The starting design is a nanobody modelled against regulatory protein zeste from Aphidinae, with its CDR2 and CDR3 loops lying across the target's helices and the adjoining loops. All structures and binding outcomes described here are computational estimates, and none has been measured.

Target sequence: MTDTKRPRGKNFLESEKEMLIDLIVPHKSIIENIKTDNATNKSKDSIWEQITIDYNTHQQSGIRSISQLKNVYDNLKRVTRKEKSDQKVSYILNTLINFSH

Starting nanobody: QVQLQESGGGLVQPGGSLRLSCTASESISSLNTMGWYRQISGKERELVARITISEGYTDYSDSVKGRFTITRDNTKNTVYLQMNSLKRGDTAVYYCNAFRVRRGRQADIWGQGTQVTVSS

The two are predicted to dock like this:
Amino acid sequence: MTDTKRPRGKNFLESEKEMLIDLIVPHKSIIENIKTDNATNKSKDSIWEQITIDYNTHQQSGIRSISQLKNVYDNLKRVTRKEKSDQKVSYILNTLINFSH
Amino acid sequence: QVQLQESGGGLVQPGGSLRLSCTASESISSLNTMGWYRQISGKERELVARITISEGYTDYSDSVKGRFTITRDNTKNTVYLQMNSLKRGDTAVYYCNAFRVRRGRQADIWGQGTQVTVSS
């Protein structure tokens, strides 16, 4: 049985990356917490679950899993550290990365 | 508060065309997306078309793809839905929607709706 849902593009839109970062910002202290204890991990899991629900309510290029959103976030952090840019996504991420230090 | 005003609904014969307009009370440049949803009588509200304000990327439901076109005019704070080749199944109340998230603050804003009736 083939999936009846038509595929959408797999590439994230820049506007979707911006949306994801804006959804993450209020949770940065938990998401960027380096502790691996059980309470911290449960808090991260709960927050990512909510971010993913909110993202998928307003996505345009396709529904994403928690792991896909985490991967995009990790990639955006890596790319932003290497590139200087006044794009909105880069600006927000630079703020998040600086606080993570 | 951003408010949305729809216009352009009405009665049209099958195969006809209508253009809906949705004007925001403020600049749309701060919004993430605007779009059109519809509610067919007895059914849940469903996506028709969306457009990203920054990029102009469009997304359509399969049922309208190829017949409807969403566009935006940032200078008029307005989004349009050109509806061609209308079918009886397109009869619904059409709602304009705008979405914004900024630093975790989300706003999902709806218009009052405009009736489109496709009937001979």

Residues are numbered sequentially along each chain, not by an antibody scheme. In CDR2, E55 hydrogen-bonds to target E14 and S15, Y57 rests on target L13, and R50 reaches target Q59 and Q60. In CDR3, F99 and V101 cover a patch around target M19 and L23, while the backbone of R103 and G104 bonds to target D22. Every substitution is made in the nanobody, and each variant is compared with the current lead, initially this design.

The first variant carries T33->M in CDR1, and predicted binding is reduced. T33 only grazes target Q60. The longer methionine may not fit there, but the variant cannot be placed reliably enough to tell.

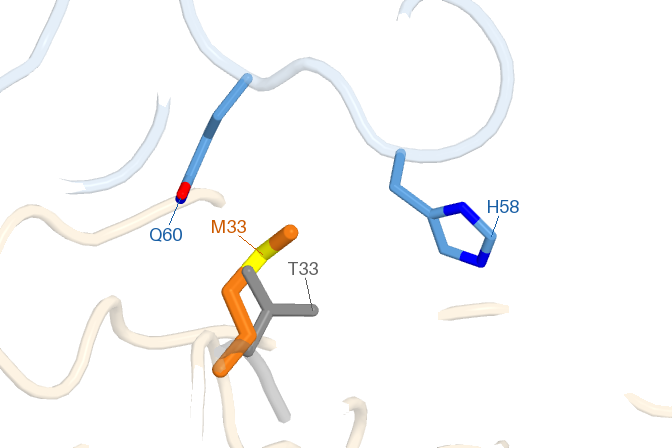
T33->M near target H58 and Q60, with the old side chain in gray, the new in orange and target residues in blue. Dashes in these pictures mark polar contacts in a single prediction; the description keeps to bonds found in a majority of the models.

G104->A is inferior by the score. The glycine forms a backbone-to-backbone hydrogen bond with target D22. No dependable pose emerges with alanine, whose methyl group may crowd the site or disfavor the loop shape that presents this bond.

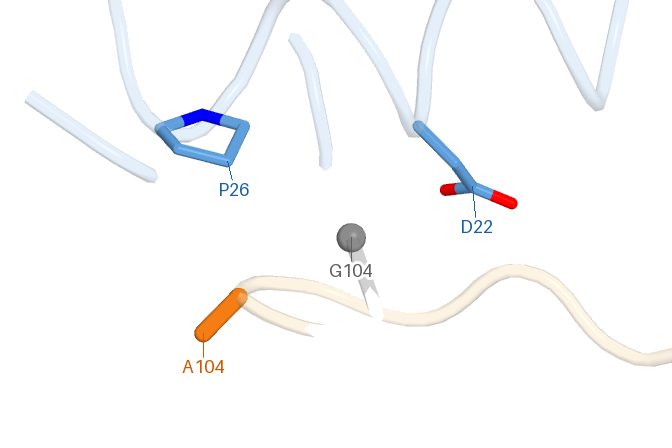
G104->A beside target D22 and P26.

Combining R50->K, T52->N and Q106->V reduces predicted binding. In the current lead, R50 bonds to the backbone of target Q59, T52 lies against target S15, and Q106 touches target L23 while bonding to target D54. Lysine has less reach than arginine and valine has no polar side chain, but with the new pose uncertain, no single substitution can be blamed.

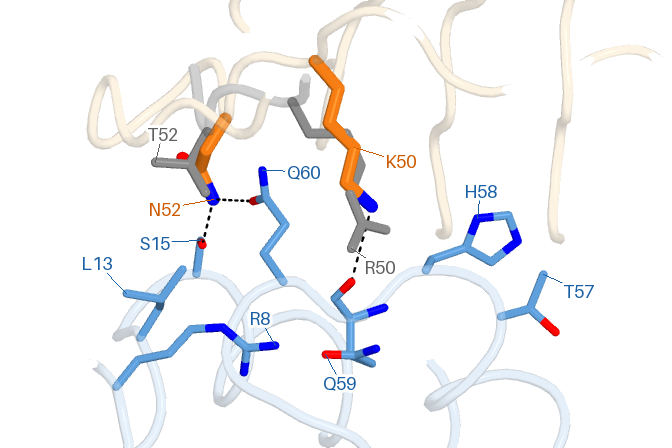
R50->K and T52->N with target R8, L13, S15 and T57 to Q60.

With I51->M and F99->Y, predicted binding is improved, and this variant becomes the current lead. Nanobody position 51 still only brushes target Q60, and tyrosine preserves the aromatic packing against target M19 and H58. These similar contacts neither explain the gain nor show which substitution supplies it.

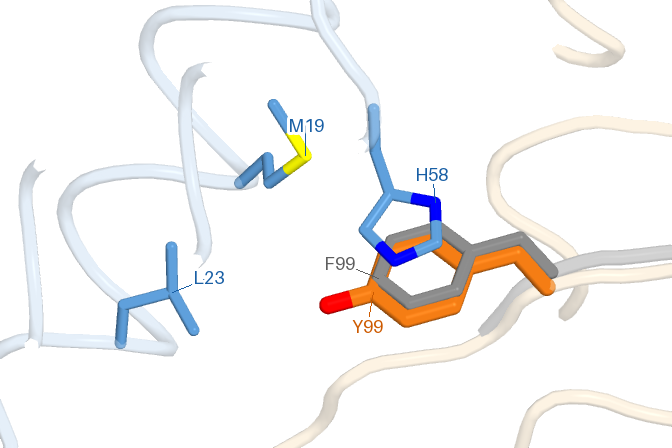
F99->Y among target M19, L23 and H58.

The variant with E55->L, Q106->R and D108->N is far inferior by the score. E55 bonds to the backbone of target E14 and S15 and to the S15 side chain, which leucine's side chain cannot do. Replacing Q106 may also disturb its contacts with target L23 and D54, whereas D108 hardly meets target H58. The model settles on no pose, and the effects cannot be separated.

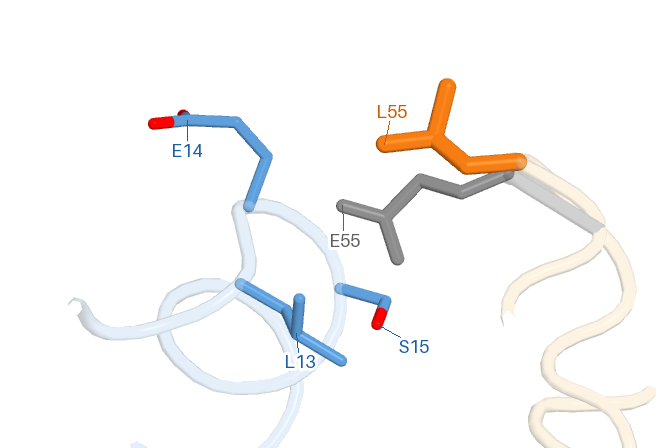
E55->L laid onto the earlier design's pose, with target L13, E14 and S15.

Y99->R together with V101->F greatly reduces predicted binding. Between them, the original residues cover target M19, D22, L23 and H58. Although the variant's placement is unresolved, arginine plausibly brings charge into a partly nonpolar patch, and phenylalanine may be too large for the valine's space.

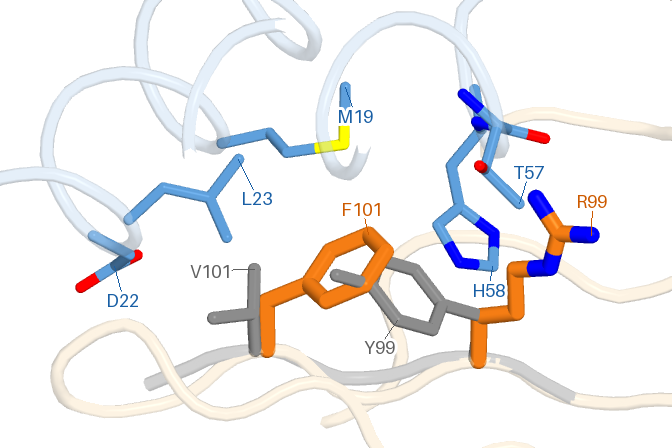
Y99->R and V101->F laid onto the earlier pose, with target M19, D22, L23, T57 and H58.

Pairing T33->H with G104->H reduces predicted binding. H33 makes only glancing contact with target H58 and Q60, while H104 loses the glycine's bond to target D22 and finds no steady partner. Together with the alanine result, this suggests that nanobody position 104 accommodates side chains poorly.

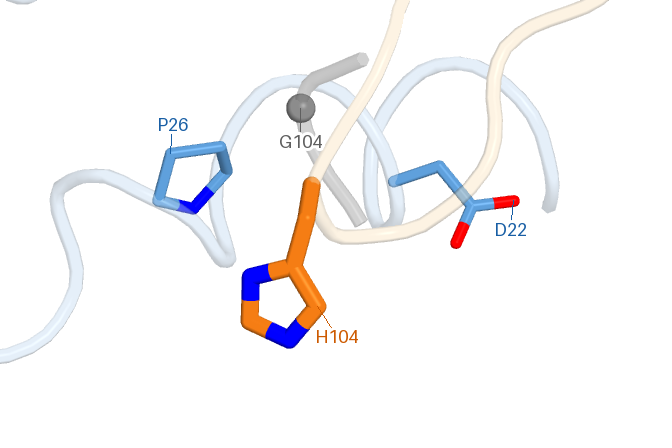
G104->H beside target D22 and P26.

E55->N, made alone, is far inferior by the score. Asparagine can form hydrogen bonds, but it is shorter than glutamate and neutral, and it yields no reliable pose. Target E14 and S15 lie at the start of a helix, where exposed backbone amides typically favor a negative group, so both reach and charge may matter.

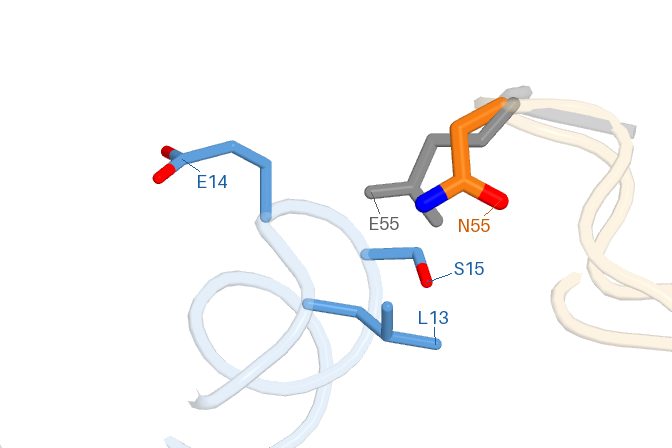
E55->N laid onto the earlier pose, with target L13, E14 and S15.

D59->N improves predicted binding and is carried forward. The aspartate scarcely contacts target Q60, whereas asparagine bonds to both its backbone and its side chain. An amide can donate hydrogen bonds as well as accept them, which probably suits this loop. Elsewhere, nanobody R103 gains packing against target L96.

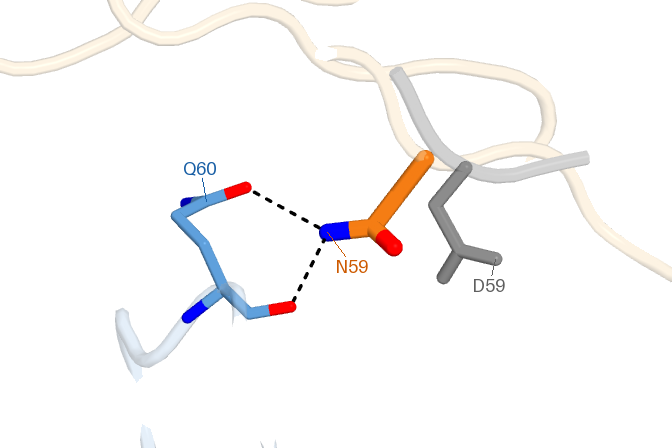
D59->N next to target Q60.

At the same position, N59->R is superior by the score and gives the new current lead. Arginine exchanges the asparagine's bonds for one to the backbone of target Q59 and lies against target Q60. The backbones of nanobody R50 and Y57 also gain bonds to Q60, although R103 leaves target L96. The gain may therefore reflect broader engagement of CDR2.

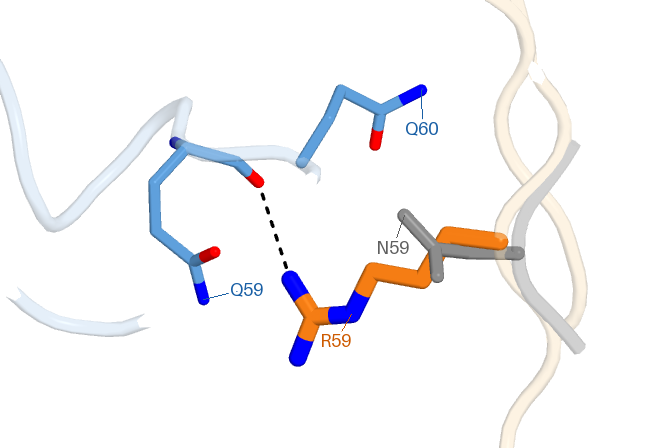
N59->R with target Q59 and Q60.

The next variant combines T52->G, R59->N and R103->K; predicted binding is improved, and all three are kept. Glycine gives up most of the contact that T52 has by now formed with target Q60. N59 bonds to target Q59 and the Q60 backbone, and K103 retains the backbone bond to target D22. Nanobody N32, T33 and Y57 gain packing against target M19, Q60 and S61, respectively, while R50 and Y57 lose their bonds to Q60. The loops appear to resettle, so the result does not show that asparagine alone is preferable to arginine.

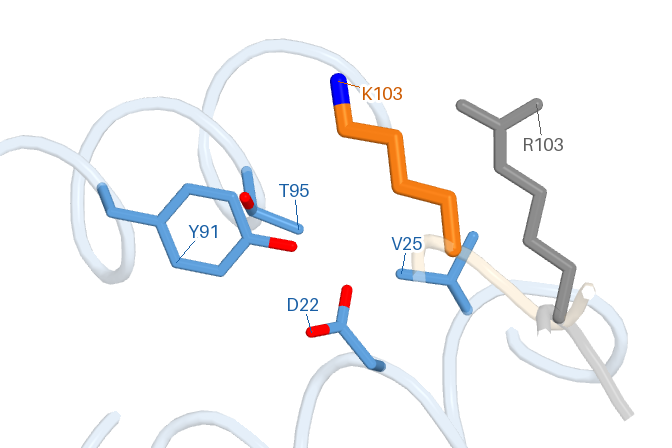
R103->K with target D22, V25, Y91 and T95.

R50->H, E55->R and R102->Q together reduce predicted binding greatly. The nanobody adopts a different pose. H50 sits by target D22, V25 and P26, whereas R50 bonds to the backbone of target T57 and Q59. R55 leaves the helix start for target E18 and M19 and a salt bridge with D22, and nanobody position 102 remains marginal. The new contacts apparently do not compensate for those lost.

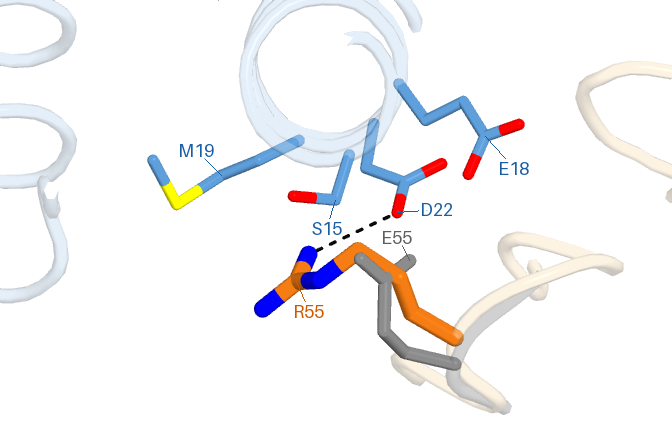
E55->R with the old binder laid onto the new pose, showing target S15, E18, M19 and D22.

With E55->V alone, predicted binding is sharply reduced. In the current lead, glutamate rests on target L13 and maintains its bonds to E14 and S15. The short, nonpolar valine has no equivalent bonding group, and no credible pose is found.

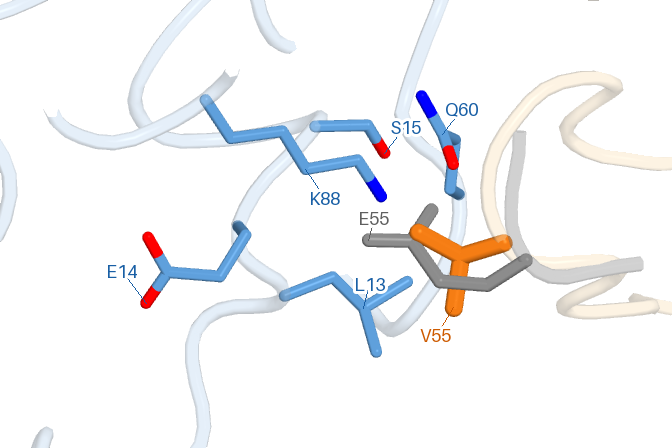
E55->V laid onto the earlier pose, with target L13, E14, S15, Q60 and K88.

T33->M with D108->E is far inferior by the score. T33 now sits against target Q60, while D108 only skims target H58. The new arrangement is uncertain. Methionine's earlier result makes it a suspect, but the longer acidic side chain may contribute.

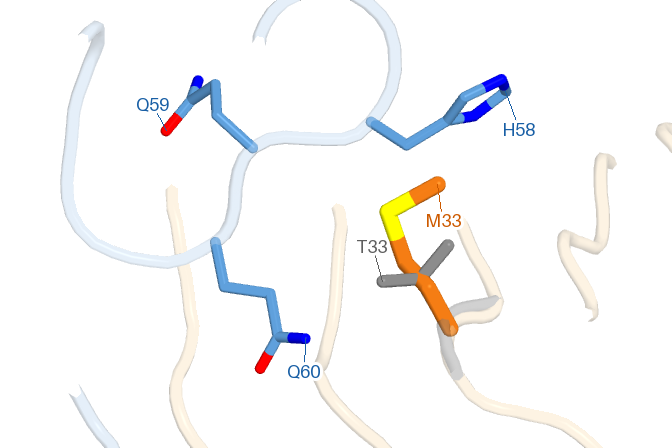
T33->M laid onto the earlier pose, with target H58, Q59 and Q60.

E55->M greatly reduces predicted binding. Methionine is long and flexible but cannot reproduce the carboxylate's bonds to target E14 and S15, and the complex is poorly defined. Length alone thus seems insufficient.

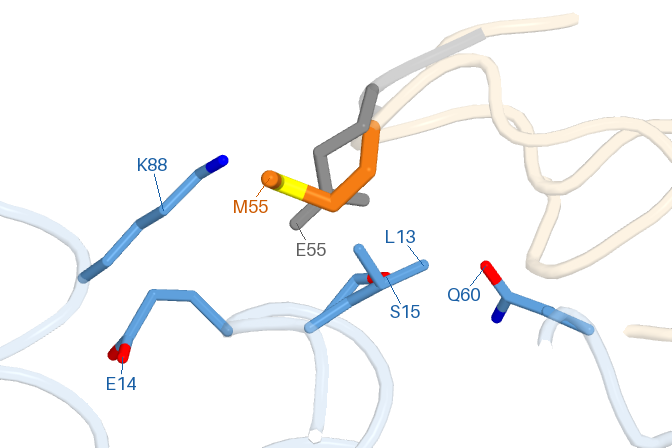
E55->M laid onto the earlier pose, with target L13, E14, S15, Q60 and K88.

For S54->F, predicted binding is strongly reduced. The serine hydrogen-bonds to target K88. Phenylalanine removes the hydroxyl and adds bulk beside nanobody E55; either could be responsible, as there is no trustworthy pose to distinguish them.

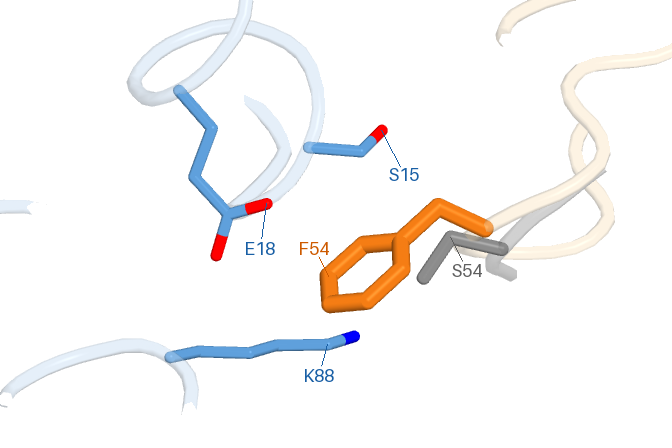
S54->F laid onto the earlier pose, with target S15, E18 and K88.

The best design overall carries I51->M, T52->G, D59->N, F99->Y and R103->K. It is far superior to the start by the score, and its interface is predicted with confidence.

Final nanobody: QVQLQESGGGLVQPGGSLRLSCTASESISSLNTMGWYRQISGKERELVARMGISEGYTNYSDSVKGRFTITRDNTKNTVYLQMNSLKRGDTAVYYCNAYRVRKGRQADIWGQGTQVTVSS

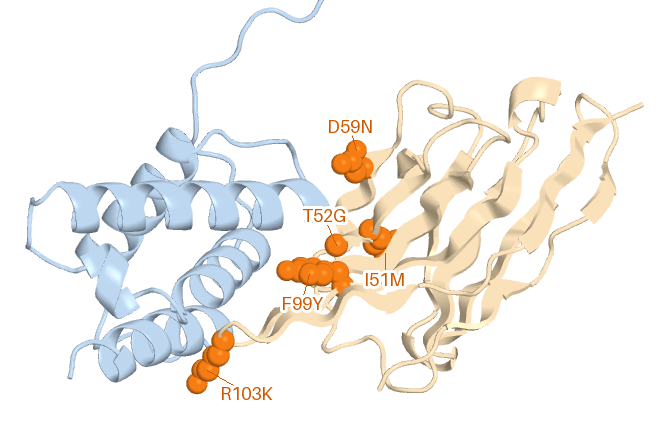
The final complex, with the target in pale blue, the nanobody in pale orange and side chains that differ from the start as orange spheres.

The predictions favor a binder that holds three neighboring parts of this target. At the helix start formed by target E14 and S15, they favor glutamate at nanobody position 55, with a small polar S54 reaching target K88. Around target M19, L23 and H58, they favor an aromatic residue at nanobody position 99 and a compact nonpolar one at 101, supported by Q106 bonding to target D54 and by the backbone of K103 and G104 bonding to target D22. Along target T57 to S61, they favor hydrogen-bond donors, namely R50 and asparagine or arginine at nanobody position 59, with Y57 packing alongside. The preferences at nanobody positions 50, 99, 101 and 106 rest on combined substitutions and are less certain. By the same predictions, the changes to avoid in the binder are replacing E55, giving position 104 a side chain, and adding bulk at position 33 or 54.